Researcher: The target is large ribosomal subunit protein uL10 from Chloroflexota, possibly just one domain: MPNEKKIQIVEDLKSNIESSSILIAADYTGVNVSEISALRTVLREQGVQFKVVKNTLALIAADQAGSSKLKELIEGPTSFVFGFDDPVEPVRVLTNFIKNSNSAVKVRGALMGDSLLTTEEVDYMASLPDRPTLLSRLLGQLQAPITGLATVLNAPTQGLATLLDRHNKNQEN

The starting minibinder is: SEAMRKENEAIAEPALPLLDEVEAEMKEQGASPEVMKALEELRDFVKNGVDDPDYRKKAADYGMKVFRIYIRSQ

Computed backbone of the complex, before any changes:
Amino acid sequence: MPNEKKIQIVEDLKSNIESSSILIAADYTGVNVSEISALRTVLREQGVQFKVVKNTLALIAADQAGSSKLKELIEGPTSFVFGFDDPVEPVRVLTNFIKNSNSAVKVRGALMGDSLLTTEEVDYMASLPDRPTLLSRLLGQLQAPITGLATVLNAPTQGLATLLDRHNKNQEN
Amino acid sequence: SEAMRKENEAIAEPALPLLDEVEAEMKEQGASPEVMKALEELRDFVKNGVDDPDYRKKAADYGMKVFRIYIRSQ
Repeated sequence: MPNEKKIQIVEDLKSNIESSSILIAADYTGVNVSEISALRTVLREQGVQFKVVKNTLALIAADQAGSSKLKELIEGPTSFVFGFDDPVEPVRVLTNFIKNSNSAVKVRGALMGDSLLTTEEVDYMASLPDRPTLLSRLLGQLQAPITGLATVLNAPTQGLATLLDRHNKNQEN
Repeated sequence: SEAMRKENEAIAEPALPLLDEVEAEMKEQGASPEVMKALEELRDFVKNGVDDPDYRKKAADYGMKVFRIYIRSQ
């Protein structure tokens, strides 16, 4: 594989690590191609991204993202499940798939922000009620960057009116 | 810096009313004193910590502490 393509794969992984609300590391040993395809489809329907990763590239991406803790989850056949909105929903979808399909997929743990979650903690998350919790929304709010566009859109009407008024006065001289 | 403080305030502003809702829900559920104490610590930092240069990381850490305590209590 050309170095340029490997660099792009690492950059894509780094971006996903940095922008995800949750990253679940899973072992797919003994899982056939048909089952992996079914899992990918179920996850994609919920806006959840599934990637089988090459461990050497995933380790580089983890270093570049500043997440030495993620490296603890990268061993053997490794896949990442990335959620970008509610951090609990990807856990619930993955766990339901494993249960309903009697799948050999095994969760190793998860990364949520800078925090490493154990398999046990992921299991606790899967047991939460099926409705989104307000706590999950609060965590998403605290872990996600606030964009400058969102700040502008939420600016008080008074501020926007003042800005427009200044612009008009400058044009009149 | 002033830009940093404004960015931190943009995080705090939407989080405080959501924190109010979370606290009300946790009280209604009868959440453990440990959960409620962690929520109080989070609220205090979100409200009063906007000048901290590590605001975003620390706010997320406080939120994660609440989350870990909560999921283990279920």

Modeller: Every structure and outcome here is a computed prediction, with nothing measured experimentally.

Researcher: In the binder's first helix, A15 grazes target L138, Q141 and L142. What does A15E do?

Modeller: It is predicted to weaken binding. E15 hydrogen-bonds to target Q141 and rests against L142, but binder I11 loses target I146. The new bond may not repay the cost of placing a charge beside leucines. The starting sequence remains the working design.

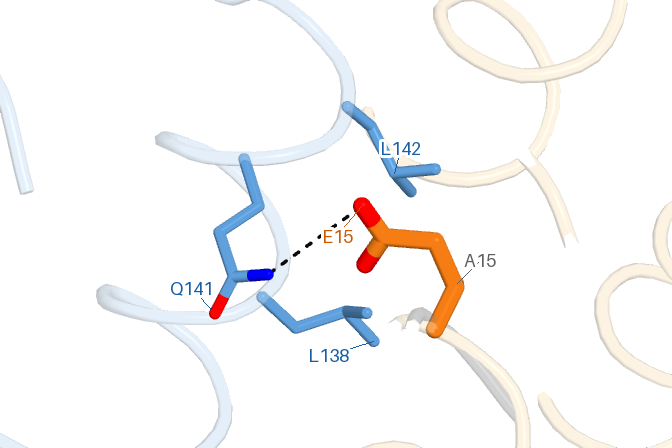
A15E near target L138, Q141 and L142, with the old side chain gray, the new one orange and target residues blue. In every panel, a dashed line is a polar contact in that particular model; the discussion ignores those that don't recur across predictions.

Researcher: And I11F/A15E/E25K? That adds first-helix mutations at I11, which contacts target I146, and E25, which lies against target L134.

Modeller: Predicted binding weakens, and the variant has no reliable placement on the target. A15E is suspect given its result alone, but this combination cannot separate the mutations.

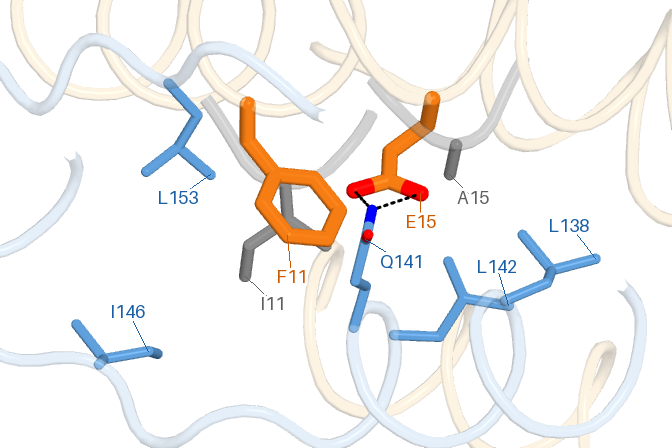
A15E and I11F with target L138, Q141, L142 and I146.

Researcher: What about I11V/R56E/R68K? Besides I11, this alters the third helix. R56 hydrogen-bonds to target A144's backbone and touches P145, while R68 bonds to target L116's backbone and forms a salt bridge with E121.

Modeller: This variant is also expected to weaken binding. K68 preserves both polar links, but E56 keeps only target P145, and V11 merely brushes target Q141. Binder M64 and F67 lose target L117 and V88, respectively. Glutamate cannot donate arginine's hydrogen bond and valine has less reach than isoleucine, so either could contribute.

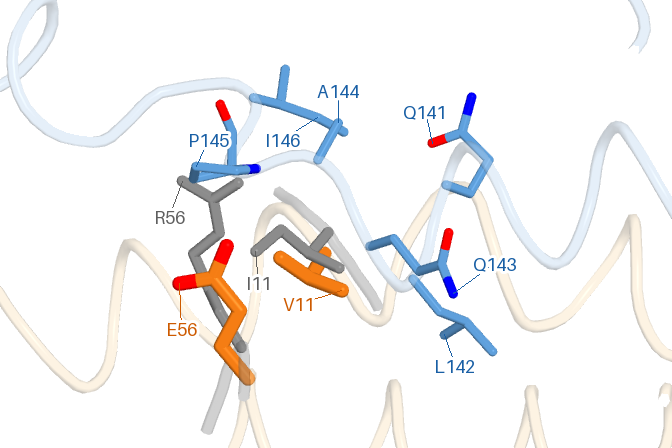
R56E and I11V with target Q141, A144, P145 and I146.

Researcher: What happens with E25K alone, next to target L134?

Modeller: It is predicted to strengthen binding greatly, and becomes the working design. K25 still lies against target L134. Binder M64 trades target L117 for L139, and binder Y70 gains target P132. Lysine's longer hydrocarbon stretch may suit the leucine or let the helices settle differently, though these contacts do not fully explain so large a gain.

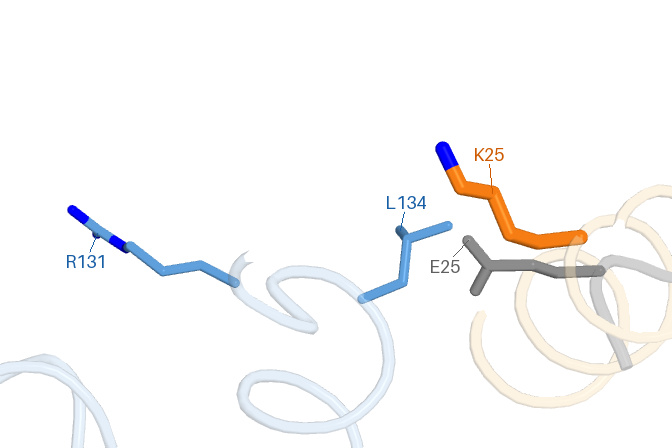
E25K beside target R131 and L134.

Researcher: On that background, consider A59S/R68K/Q74H. A59 skims target L142, R68 holds target L116 and E121, and Q74, at the binder's tail, touches target L128.

Modeller: Predicted binding is essentially unchanged, so the working design stays. S59 still skims target L142, and K68 keeps the backbone bond and salt bridge. H74 adds target P129, while binder Y70 picks up target L128. Lysine seems able to perform arginine's role at 68, although offsetting effects are possible.

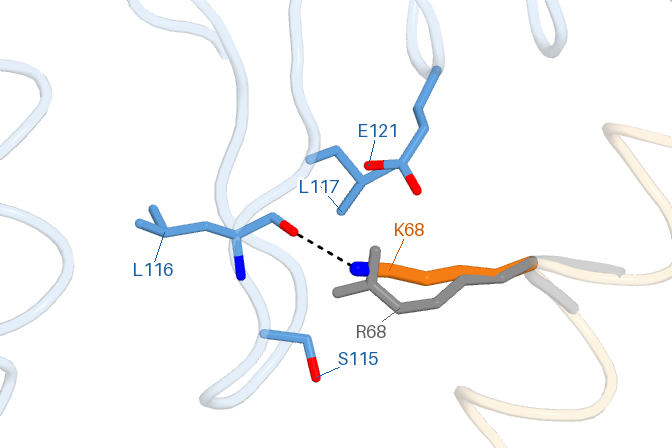
R68K with target S115, L116, L117 and E121.

Researcher: How about F67R/I71Y/R72L in the third helix? F67 sits against target M112, M125, L135 and L139, and I71 against target E121, Y124, M125 and L128. R72 pairs with target E121 and touches Y124.

Modeller: Binding is predicted to weaken sharply, with no dependable bound arrangement. Arginine would bring charge into a hydrophobic patch, tyrosine could crowd position 71, and leucine cannot form a salt bridge. Any of these might be responsible.

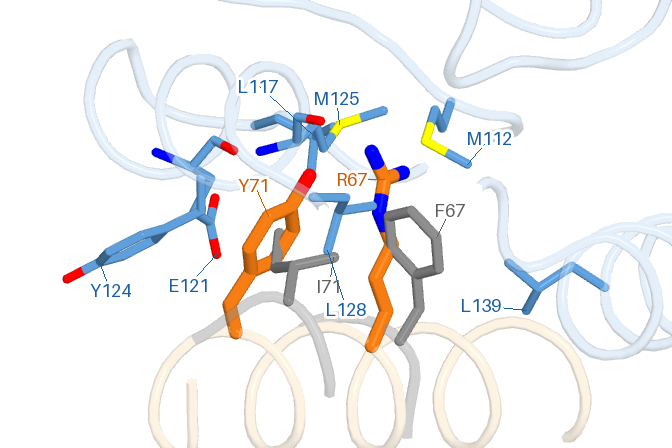
F67R and I71Y with target M112, Y124, M125, L128 and L139.

Researcher: Does A15E behave differently with K25 present? A15 still only grazes target L138, Q141 and L142.

Modeller: Here it is predicted to weaken binding severely, and no convincing complex emerges. Its cost on both backgrounds suggests that this largely nonpolar spot accommodates alanine better than a bulkier, charged side chain.

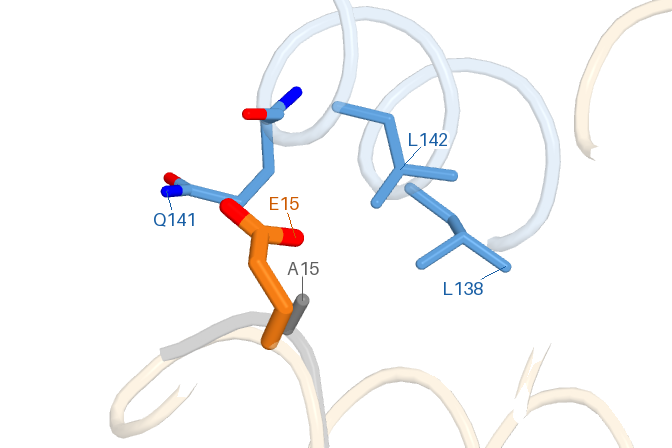
A15E on the K25 background, beside target L138, Q141 and L142.

Researcher: Take V22M/V66Y/Q74V. In the first helix, V22 meets target L134, L135 and L138. In the third, V66 lightly touches target L135, and the tail's Q74 contacts target L128.

Modeller: Much weaker binding is predicted. Y66 presses against target L135 and V74 adds target P129, but M22 loses target L138. Binder L18 gains target L134, and binder R72 pairs with target E120. Meanwhile, binder K25, M64 and Y70 lose target L134, L139 and P132, respectively. The larger residues around target L135 may shift the helices out of their close fit.

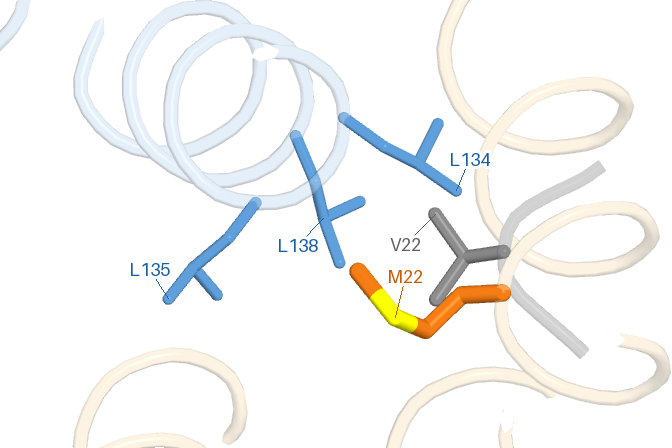
V22M against target L134, L135 and L138.

Researcher: What of G63Y/V66I/Q74M? Third-helix G63 just reaches target L139 and L142, while V66 and Q74 neighbor target L135 and L128, respectively.

Modeller: The prediction is a steep weakening of binding, without a trustworthy pose. Glycine may leave room for the target's leucines that tyrosine would take away, though the other mutations could matter too.

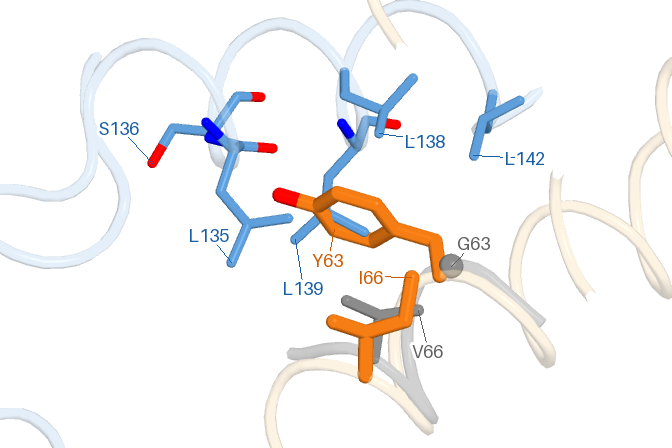
G63Y and V66I with target L135, L138, L139 and L142.

Researcher: And P14E/R56Q/A59I? First-helix P14 rests on target Q141. In the working design, R56 only brushes target L142, A144 and P145, and A59 skims target L142.

Modeller: Together they are expected to weaken binding greatly, leaving the binder's placement uncertain. Isoleucine might crowd target L142, glutamine shortens the reach at 56, and replacing proline could reshape the first helix. Their shares cannot be separated.

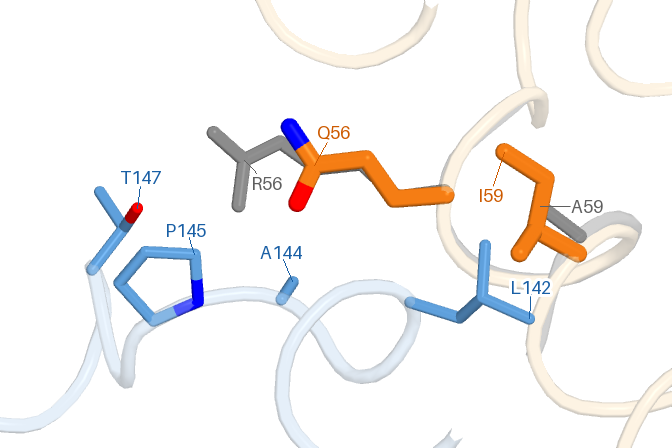
R56Q and A59I near target L142, A144 and P145.

Researcher: Where does L19S/G63K/R72A lead? First-helix L19 contacts target L138, G63 lies near target L139 and L142, and R72 engages target E121 and Y124.

Modeller: To far weaker predicted binding, with no settled complex. Serine offers little hydrophobic surface, alanine cannot pair with target E121, and lysine adds bulk and charge beside leucines. Crowding at 63 would also fit the G63Y variant, but neither isolates it.

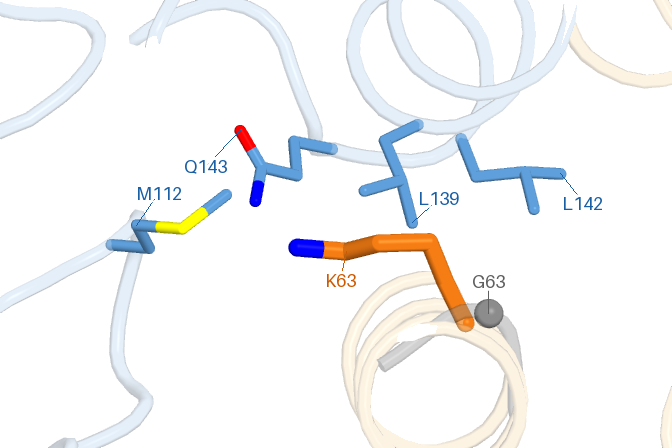
G63K with target M112, L139, L142 and Q143.

Researcher: Consider L42Y/R56Q/M64N. L42, in the second helix, touches target L142. R56 is loosely against target L142, A144 and P145, and M64 contacts target M112, S115 and L139.

Modeller: These mutations are predicted to weaken binding heavily, and the pose is unreliable. Short, polar asparagine probably replaces methionine poorly against target M112 and L139. Tyrosine may also be too large at 42, and R56Q could contribute.

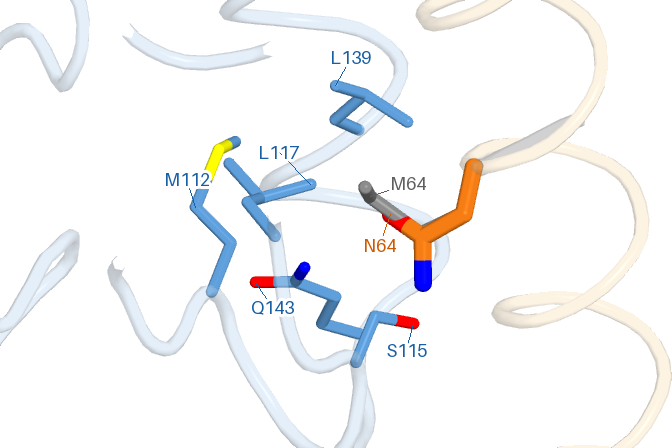
M64N with target M112, S115, L117 and L139.

Researcher: What about E21I/R56H/R68H? First-helix E21 lies on target L134, R56 brushes target L142, A144 and P145, and R68 links to target L116 and E121.

Modeller: Modelled binding is much weaker, again without a credible arrangement. Histidine is shorter than arginine or lysine and mostly uncharged, so it may fail to sustain position 68's links. Effects from 21 and 56 remain possible.

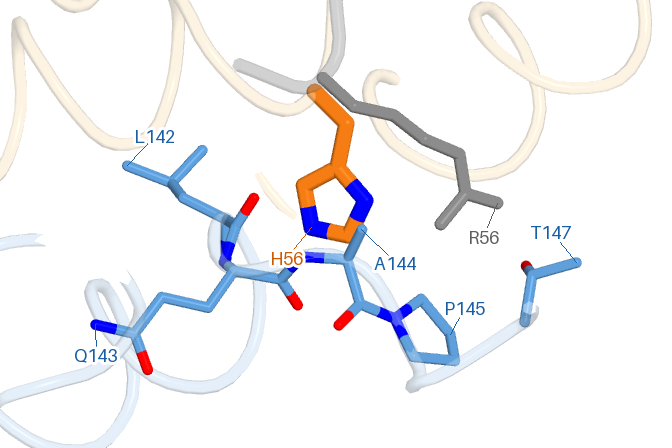
R56H near target L142, A144 and P145.

Researcher: How does E7Q/I11F/G30K fare? First-helix E7 and loop residue G30 make no lasting target contact, and I11 now only grazes target Q141 and L142.

Modeller: It is predicted to strengthen binding, and becomes the working design. F11 packs against target Q141 and L142, while binder P14 loses target Q141. Q7 and K30 still have no stable target contacts. The aromatic ring may fill space that isoleucine leaves open, but changes in charge or loop shape could also help. I11F appeared in the weaker I11F/A15E/E25K variant too, where A15E may have masked any benefit.

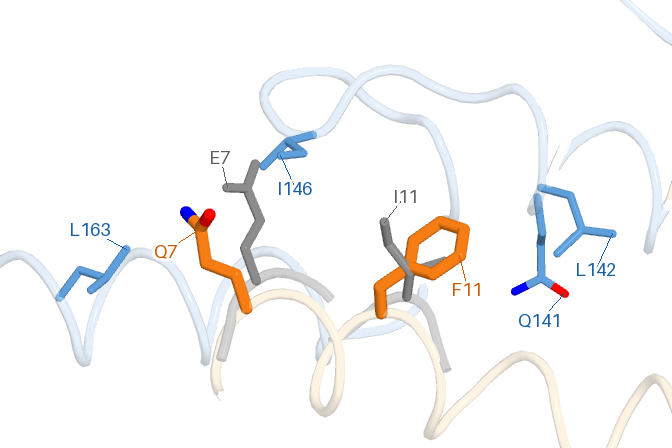
I11F and E7Q with target Q141, L142 and I146.

Researcher: From there, what about A10F/L18D/R56V? In the first helix, A10 has no consistent target contact, while L18 lies against target R137, L138 and Q141. R56 now bonds to target A144's backbone and touches I146.

Modeller: A large weakening of binding is predicted, with no well-defined pose. Despite nearby target R137, aspartate would sacrifice hydrophobic contact with target L138, and valine's side chain cannot hydrogen-bond. The part played by A10F is unclear.

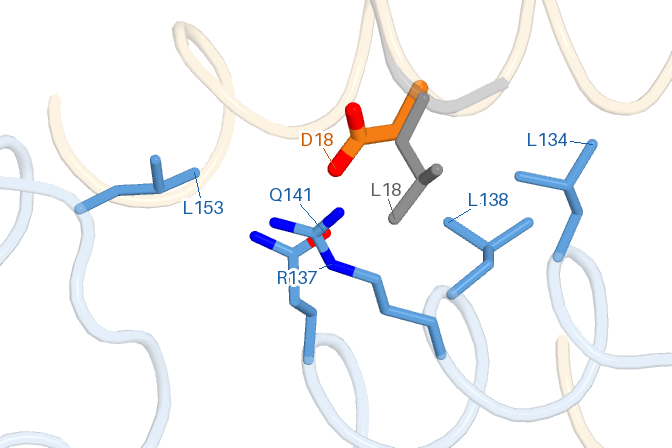
L18D with target L134, R137, L138 and Q141.

Researcher: Which design comes out best overall?

Modeller: The one carrying E7Q/I11F/E25K/G30K, which has a confidently modelled interface and is predicted to bind far more strongly than the start: SEAMRKQNEAFAEPALPLLDEVEAKMKEQKASPEVMKALEELRDFVKNGVDDPDYRKKAADYGMKVFRIYIRSQ

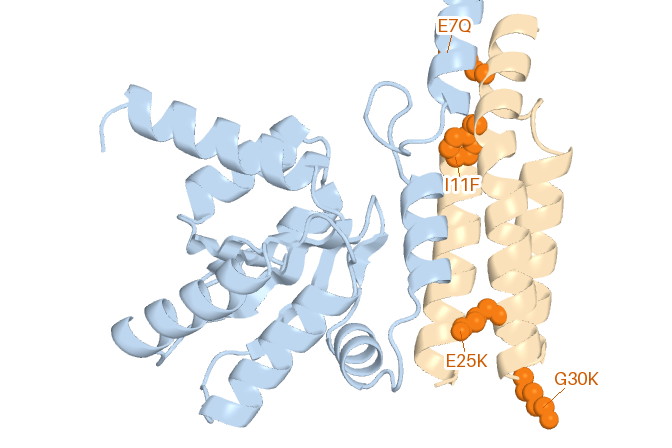
The final complex, with the target pale blue, the binder pale orange and side chains that differ from the start as orange spheres.

Researcher: What does this target want from a binder?

Modeller: The predictions favor hydrophobic cover for the target's leucine-rich helix. Binder L18, L19, V22 and M26 cover target L134, L135 and L138, while binder F11 and L42 meet target L142. Binder M64, F67, Y70 and I71 extend that cover across target M112, Y124, M125, L128, L135 and L139.

Around this core, they favor long, positive binder side chains: lysine at 25 beside target L134, arginine at 56 reaching target A144's backbone, and arginine or lysine at 68 for target L116 and E121.

They disfavor glutamate at binder position 15, bulk at 59, 63 and 66, and polar or charged replacements at 18, 19, 64 and 67. Only the preferences at 15 and 25 rest on single mutations; the others are inferred from contacts and combined changes.